# Refining a Helical Minibinder Against a DUF4440 Domain Protein

The most distinctive feature of this site is an arginine on a strand, a positive charge set beside oily loop residues. A binder here must deal with both characters at once. The target is a DUF4440 domain-containing protein from Mesorhizobium.

Target sequence: MSVTNGKPEHVAAAFANAWNRHDMDEFASLFASDANFVNVVGVWWKNRSEIEAAHRATHDTMFRDSRLEGDVSSVVELAQGLASIHYSWTLTGASAPDGTPVGIRKGILLLIVQEGRSGWRIKVAQNTDIVPAIIAPAA

That arginine is R105. Near it lie M62, F63 and V102 in loops, with V40 and V41 on another loop. Further along are the loop residue P97 and a helix whose small residues A53, A54 and A57 leave a shallow surface.

The binder is a 72-residue helical minibinder.

Starting design: MRISEERLERLLRRVEEILRRYPYERHMEEIMKMPVEDLRDIIEGLERDPKNAPLRRFLVSALRLWEARRAQ

Folding the sequences together gives this model.
């Protein structure tokens, strides 16, 4: 059971493309209206509107010049029209609130995607930073 | 001079403490816990010096996120 252009793993590329255009209307459109997204520090957005507002705020500031690149590491068909995607990403160009550059970050984004009439939408997202074994104190 | 230099310095120290204590992906959430009138006062006070533009923009975005959540 395969979906062309609507293949579930293409949602990860769409996610990165919208991120890199910093187009939060496009970004939000990838999510179901009732989608849930938990970020790398446990902030939990409970619908598309919250996801959009949060990313609009960060893409106006800390992620304004950021670039997300990566590869799909895993695709699992959970049921007809339902899939999980693990997307291994690298983020560059982010800045702290005072404008100072942050280093390169790496992580893994889990997307649970559901096929609807207009194609695949993200229903659940969970993001995880790859954290080095030894972490310098916050500064 | 709507906000005194003393009050601006005090409010900025609170912001700096939040930025130091938490990872940056948490900063919006913690900043939004400050009283909104304090955020508005800091934003106004930071307008005076162009080198504060990144921090001011960040605080403006935090205020806008706070407002968006109240509207829901």
């Amino acid at each position: 059971m395969s979906v062309t252009n609507g293949k579930p793993e293409h949602v990860a590329a769409a996610f990165a493309n919208a991120w890199n255009r910093h187009d939060m209307d496009e970004f939000a459109s990838l999510f179901a209206s009732d989608a849930n997204f938990v970020n790398v520090v446990g902030v939990w957005w409970k619908n598309r509107s919250e996801i959009e507002a949060a990313h609009r705020a960060t893409h106006d500031t800390m992620f304004r010049d950021s670039r997300l690149e990566g590869d799909v590491s895993s695709v699992v068909e959970l049921a007809q029209g339902l899939a999980s995607i693990h997307y291994s990403w690298t983020l560059t160009g982010a800045s702290a609130p005072d404008g100072t550059p942050v280093g390169i970050r790496k992580g893994i984004l889990l997307l649970i995607v559901q096929e609807g009439r207009s194609g695949w939408r993200i229903k659940v997202a969970q993001n995880t930073d790859i954290v080095p074994a030894i972490i310098a104190p916050a500064a | 001079m709507r906000i005194s230099e003393e009050r601006l310095e005090r409010l900025l120290r609170r912001v700096e403490e939040i930025l130091r204590r938490y990872p940056y992906e948490r900063h919006m959430e913690e900043i939004m816990k400050m009283p909104v009138e304090d955020l508005r006062d800091i934003i106004e006070g930071l307008e005076r010096d162009p080198k504060n533009a990144p921090l001011r923009r960040f605080l403006v975005s935090a205020l806008r996120l706070w407002e968006a959540r109240r509207a829901q």

Two of its helices do most of the work. On helix 2, Y24 lies against M62, F63 and V102 and hydrogen-bonds to R105, while E25 forms a salt bridge with the same arginine. On helix 4, F58 covers T61, M62 and P97, and L65 rests on the alanines. All structures and outcomes described here are computer predictions; no binding has been measured.

Each round below applies one or more substitutions to the running best, the most favored design up to that point.

## Round 1: Y24W + E25W

Y24W and E25W, neighbors on helix 2, were strongly disfavored by the calculation, so the starting design remained the running best. Y24 had contacted M62, F63, V102 and R105; E25 had touched V40 and V41 and paired with R105. The model gave no dependable placement for either tryptophan. One plausible factor is the loss of E25's negative charge opposite R105, though the pair cannot be separated.

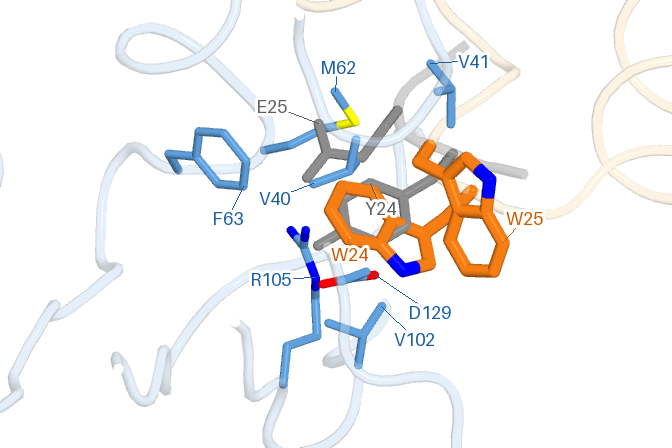
Close-up of Y24W + E25W, with old side chains in gray, new ones in orange and target residues, including V41, M62, F63 and R105, in blue. Dashes in these pictures mark polar contacts in a single prediction; only those that persist from model to model count as bonds in the text.

## Round 2: A68F

A68F, near the end of helix 4, outperformed the starting design in silico and became the running best. The alanine had made only marginal contact with A53. Phenylalanine reached S49, E50 and A53 on the target helix, and E25 also gained contact with F63. The likely reason is size: a large hydrophobic side chain covers surface that alanine left open.

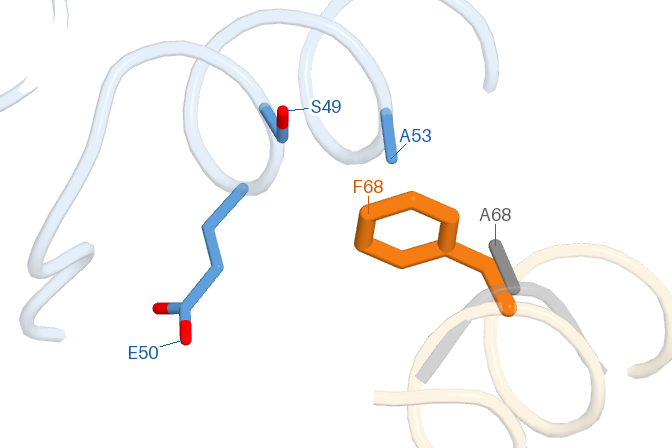
Close-up of A68F beside target residues S49, E50 and A53.

## Round 3: Y24I + R26I

Y24I and R26I, both on helix 2, were together predicted to bind worse than the running best, which was kept. I24 retained only M62 from a set that had included F63, A94, V102 and R105. I26 still touched V41 but lost the hydrogen bond that R26's side chain had made to that residue's backbone. Two polar interactions disappeared at once, which may have contributed; the round cannot say which mattered.

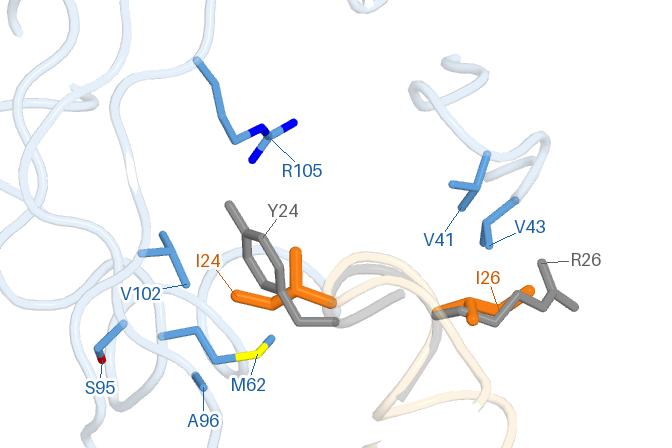
Close-up of Y24I + R26I near target residues V41, M62, V102 and R105.

## Round 4: Y24N + F58Q

Y24N on helix 2 and F58Q on helix 4 were predicted to destabilize the complex severely, and the running best stood. Y24 and F58 both contact M62, from different helices. No trustworthy pose emerged for the replacements. Exchanging two aromatic rings for polar amides probably weakened the hydrophobic cover here, but the two effects are entangled.

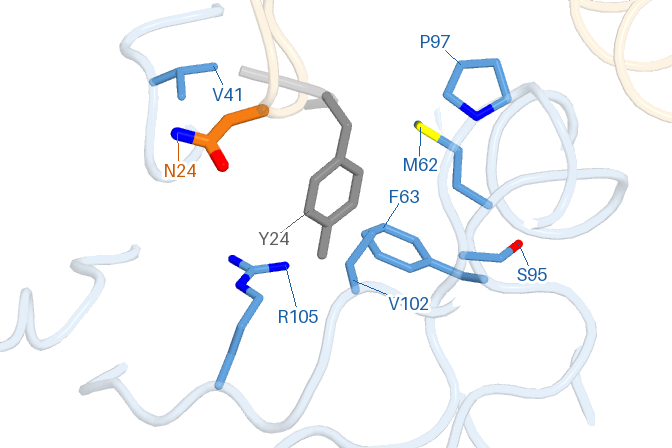
Close-up of Y24N, laid onto the earlier design's pose, with target residues M62, F63, V102 and R105.

## Round 5: L65F

L65F, on helix 4, was expected to be a weaker binder than the running best, which carried forward unchanged. Leucine had rested on A53, A54 and A57; phenylalanine kept the first two and lost A57. Nearby, the binder's R69 gained a salt bridge with E50, yet the prediction still fell. The bulkier ring may simply suit this shallow alanine surface less well.

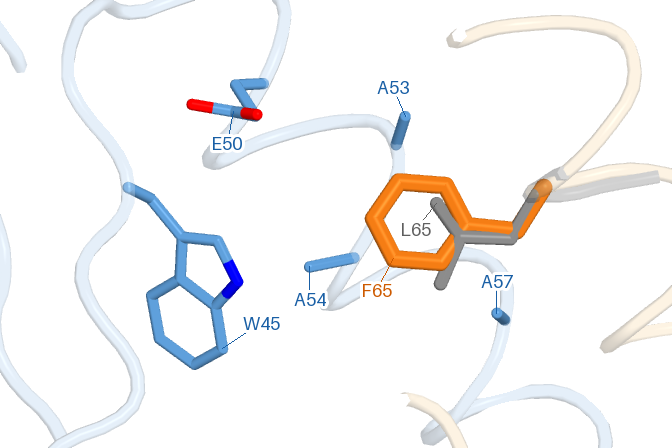
Close-up of L65F over target residues A53, A54 and A57, with E50 nearby.

## Round 6: F58M

F58M, a single substitution on helix 4, underperformed the running best in silico by a wide margin and was not kept. F58 had spanned T61, M62 and P97, whereas M58 held only P97. Methionine is also hydrophobic, so oiliness alone does not appear to be enough; the broad, flat ring of phenylalanine probably covers this patch better.

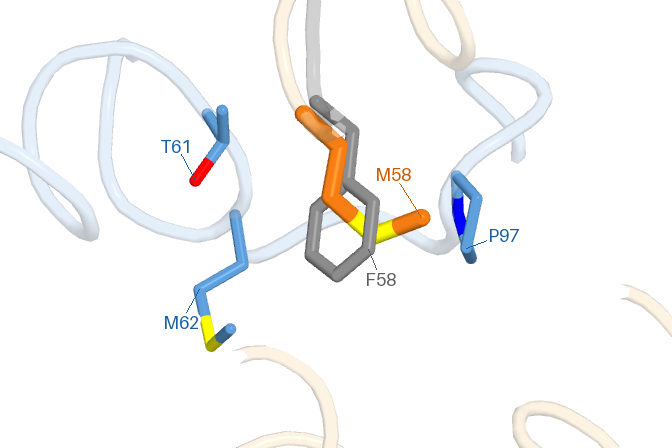
Close-up of F58M with target residues T61, M62 and P97.

## Round 7: Y24H + R57K

Y24H on helix 2 and R57K on helix 4 were heavily disfavored by the calculation, leaving the running best in place. Y24 had its broad contacts around R105, while R57 sat close to R64, a target residue of the same charge. Neither new side chain was placed reliably. Lysine preserves the positive charge at 57, so charge there offers no ready explanation, and the contacts do not reveal which change did the harm.

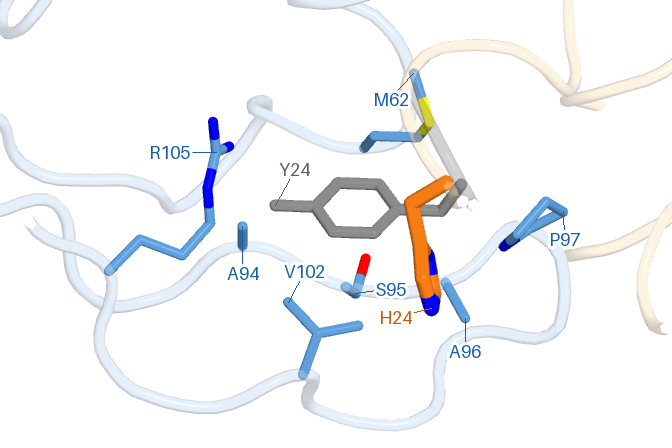
Close-up of Y24H, laid onto the earlier design's pose, with target residues M62, P97, V102 and R105.

## Round 8: P54R + L65Y

P54R and L65Y, at two positions on helix 4, were predicted to bind far worse than the running best, so neither was adopted. P54 had touched D98, and L65 had covered A53, A54 and A57. The modelled positions of the new residues were too uncertain to interpret. Tyrosine brings both bulk and a polar hydroxyl to the alanine surface, a possible handicap, but P54R may share the blame.

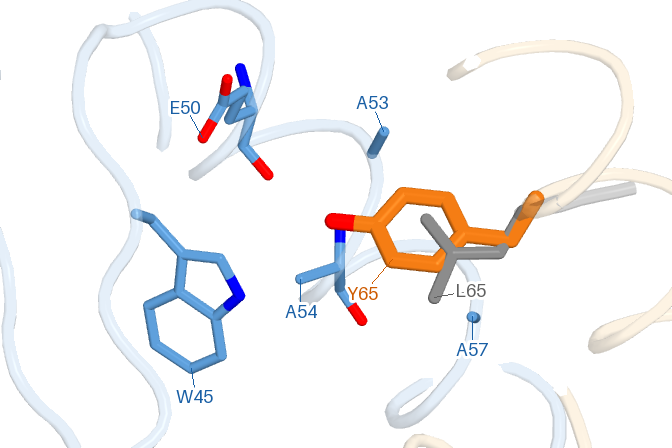
Close-up of L65Y, laid onto the earlier design's pose, with target residues A53, A54 and A57.

## Round 9: E25Y + E29M

E25Y and E29M, both on helix 2, were calculated to make a much weaker binder, and the running best held. E25 had paired with R105 and touched V40, V41 and F63. Y25 turned instead to V43, W45, A54 and T58, while M29 kept only a slight contact with V43. New contacts did not compensate, perhaps because R105 had lost its negatively charged partner.

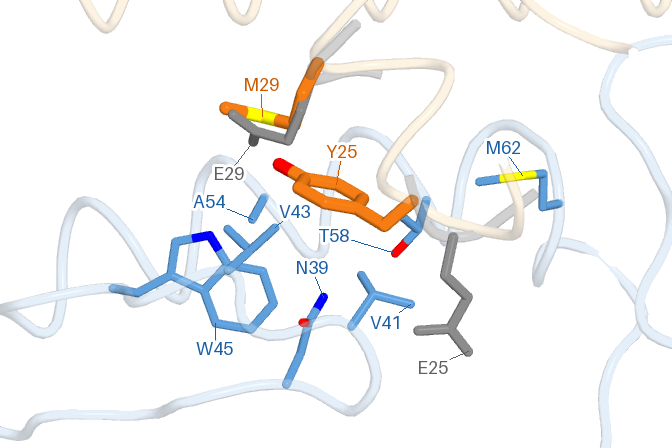
Close-up of E25Y + E29M near target residues V43, W45, A54 and T58.

## Round 10: F58K

F58K, on helix 4, was predicted to destabilize the complex greatly compared with the running best, which was retained. The ring at this position had covered T61, M62 and P97; lysine's location could not be modelled with confidence. A positive charge is poorly matched to the hydrophobic M62 and P97, which likely explains at least part of the drop.

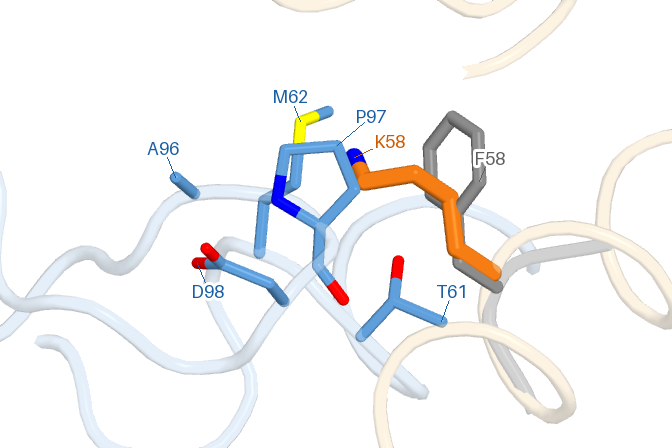
Close-up of F58K, laid onto the earlier design's pose, with target residues T61, M62 and P97.

## Round 11: H27L + M28L

H27L and M28L, adjacent on helix 2, scored about level with the running best, so the existing design was kept. L27 still touched P97, as H27 had, and L28 still touched A57, as M28 had. The preserved contacts fit the unchanged prediction: leucine can supply a comparable surface at both places.

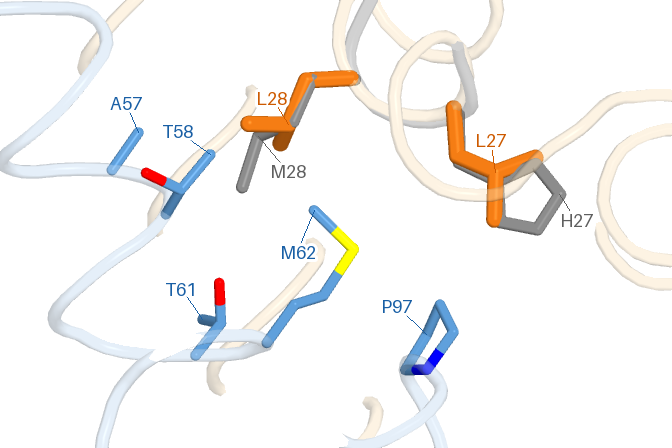
Close-up of H27L + M28L with target residues A57, M62 and P97.

## Round 12: R57Q

R57Q, alone on helix 4, was strongly disfavored by the calculation, and the running best did not change. R57 sits near the target's R64, so removing its charge might have been expected to ease repulsion. Q57 even gained contact with T61. E25 lost its contact with F63, but that also happened in round 11 without a penalty. The contacts do not explain this result.

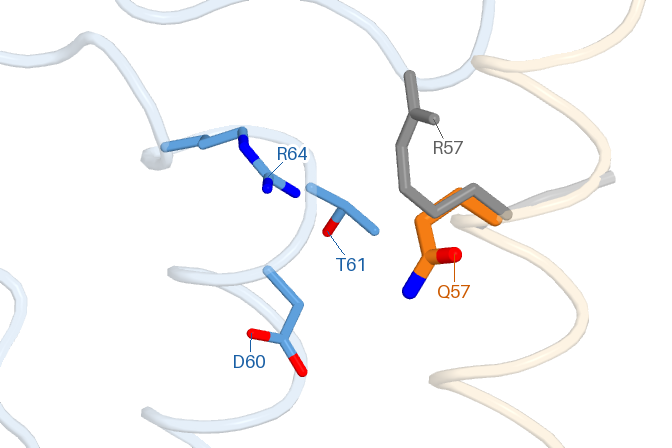
Close-up of R57Q with target residues D60, T61 and R64.

## Round 13: Y24S

Y24S, on helix 2, was predicted to bind about as well as the running best, which stayed in place. Serine surrendered nearly everything tyrosine had held, including F63, V102 and the hydrogen bond to R105, and only grazed M62. The many contacts of Y24 therefore seem to contribute less to the prediction than their number suggests.

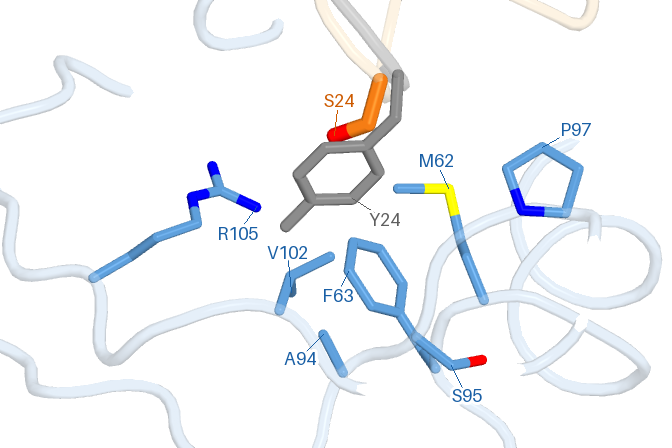
Close-up of Y24S with target residues M62, F63, V102 and R105.

## Round 14: Y24S + R26A

Y24S and R26A, again on helix 2, left the prediction essentially level with the running best, and they were not carried forward. S24 was as slight as before, and A26 lost the side-chain hydrogen bond to V41's backbone, keeping only faint contact. In this setting, that hydrogen bond appears dispensable to the calculation.

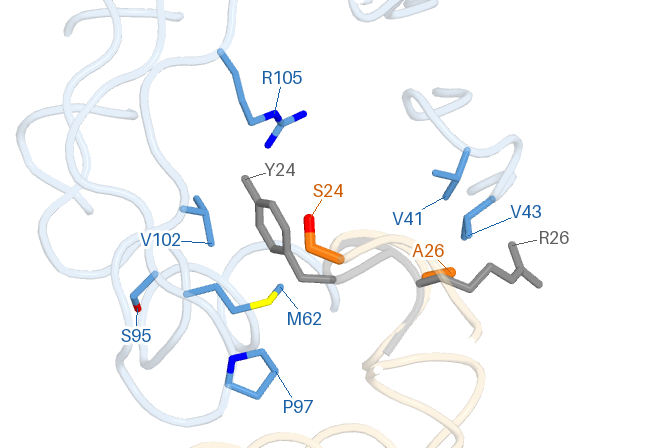
Close-up of Y24S + R26A with target residues V41, M62, V102 and R105.

## Round 15: Y24R

Y24R, a single change on helix 2, was expected to be a far weaker binder than the running best, which remained. Tyrosine had hydrogen-bonded to R105; the replacement arginine had no reliable modelled pose. Placing a second positive charge near R105 would invite repulsion, a reasonable inference that also fits serine's neutral showing.

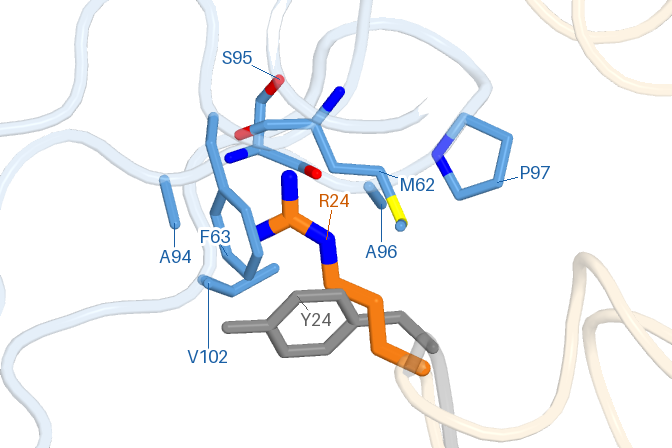
Close-up of Y24R, laid onto the earlier design's pose, with target residues M62, F63, P97 and V102.

## Round 16: Y24Q + L65Q

Y24Q on helix 2 and L65Q on helix 4 fared far worse in the calculation, so the running best persisted. Y24 had covered the M62 and F63 region, and L65 the alanines. Neither glutamine could be placed with confidence. A polar amide is a poor match for the alanine surface that L65 covers, which may have contributed, though the substitutions were never separated.

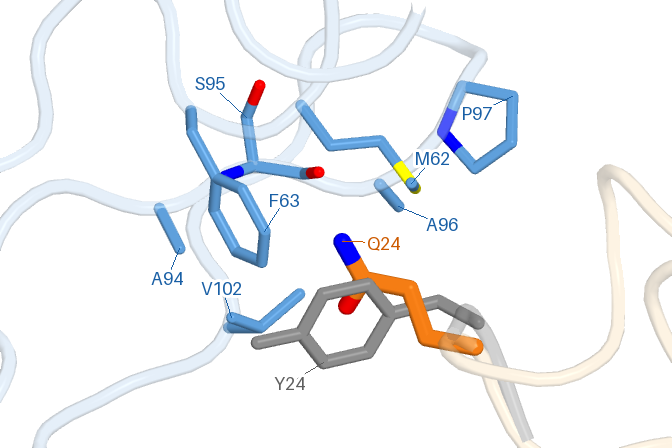
Close-up of Y24Q, laid onto the earlier design's pose, with target residues M62, F63, P97 and V102.

## Round 17: E25D + H27S

E25D and H27S, on helix 2, together outperformed the running best in silico by a large margin and replaced it. D25 kept the salt bridge with R105 and the contacts with V40 and V41, lost F63, and gained a hydrogen bond from its own backbone to N39. S27 barely met P97, which Y24 now touched. Aspartate preserves the charge in a shorter side chain, which may suit this spot, but H27S could have contributed too.

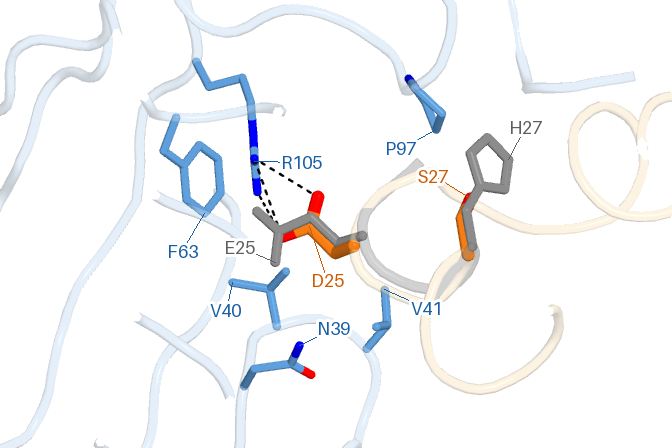
Close-up of E25D + H27S with target residues N39, V40, V41, P97 and R105.

## Round 18: F58Y

F58Y, on helix 4, was computed to be roughly equal to the new running best, which was kept. Y58 touched M62 and P97, as F58 had, and added T61. Both residues present an aromatic ring, so the similar predictions are consistent with the ring being the important feature here.

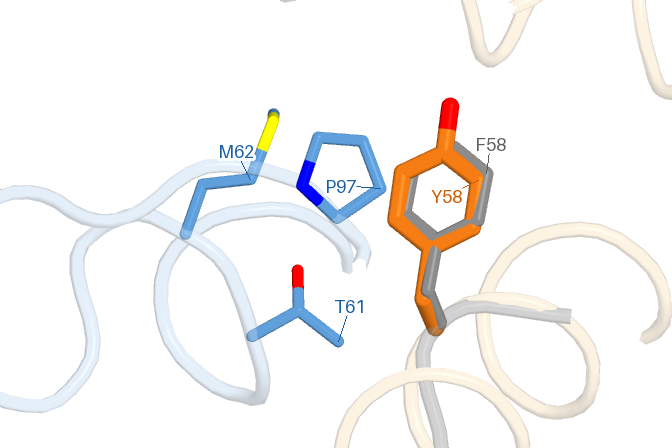
Close-up of F58Y with target residues T61, M62 and P97.

## Round 19: R20S + Y24I

R20S on helix 1 and Y24I on helix 2 were together predicted to stabilize the complex relative to the running best, and both were adopted. Position 20 had no steady target contact before or after. I24 kept V102 and gained A96, but gave up M62, F63, P97 and R105, including the hydrogen bond. Fewer contacts accompanied a better prediction, so the contacts do not account for the gain, and neither substitution can claim it alone.

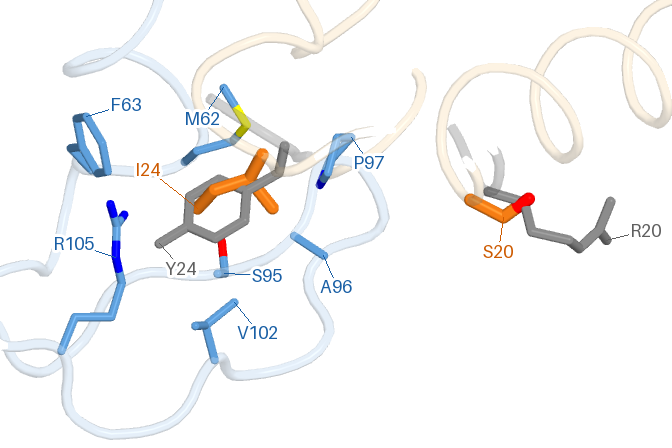
Close-up of R20S + Y24I with target residues M62, A96, V102 and R105.

## The final design

The overall best is the round 19 design, which carries R20S, Y24I, E25D, H27S and A68F. It is predicted to bind far better than the starting design.

Final sequence: MRISEERLERLLRRVEEILSRYPIDRSMEEIMKMPVEDLRDIIEGLERDPKNAPLRRFLVSALRLWEFRRAQ

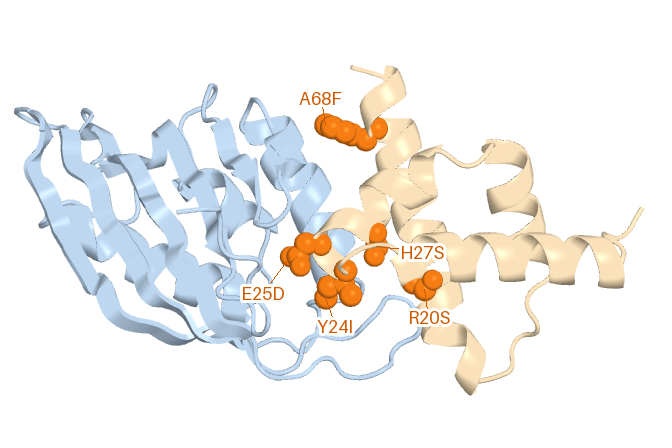
The whole final complex, with the target in pale blue, the binder in pale orange and the side chains that differ from the start as orange spheres.

## What this target wants from a binder

The predictions favor a negative charge at position 25, facing R105. Aspartate appeared in the greatly improved design, while tryptophan and tyrosine appeared in poor ones. Every change there had a companion, so the lesson is strong but not isolated.

Position 58 calls for an aromatic ring over M62 and P97. Phenylalanine and tyrosine were nearly equivalent, while methionine and lysine, each alone, were far worse.

Position 65 favors leucine against A53, A54 and A57. Phenylalanine alone was worse; tyrosine and glutamine failed only in combinations. Nearby, position 68 rewards a large hydrophobic side chain: phenylalanine alone improved on alanine.

Position 24 is more tolerant. Serine matched tyrosine, and isoleucine fared worse beside R26I but better beside R20S in a later background. Arginine is best avoided there, close to R105.

Arginine is the safer choice at position 57, even though the contacts do not show why. Positions 27 and 28 accept leucine together with little change. Above all, contact counts are an imperfect guide: the predictions favor matching charge, size and aromaticity to each patch over simply touching more of the target.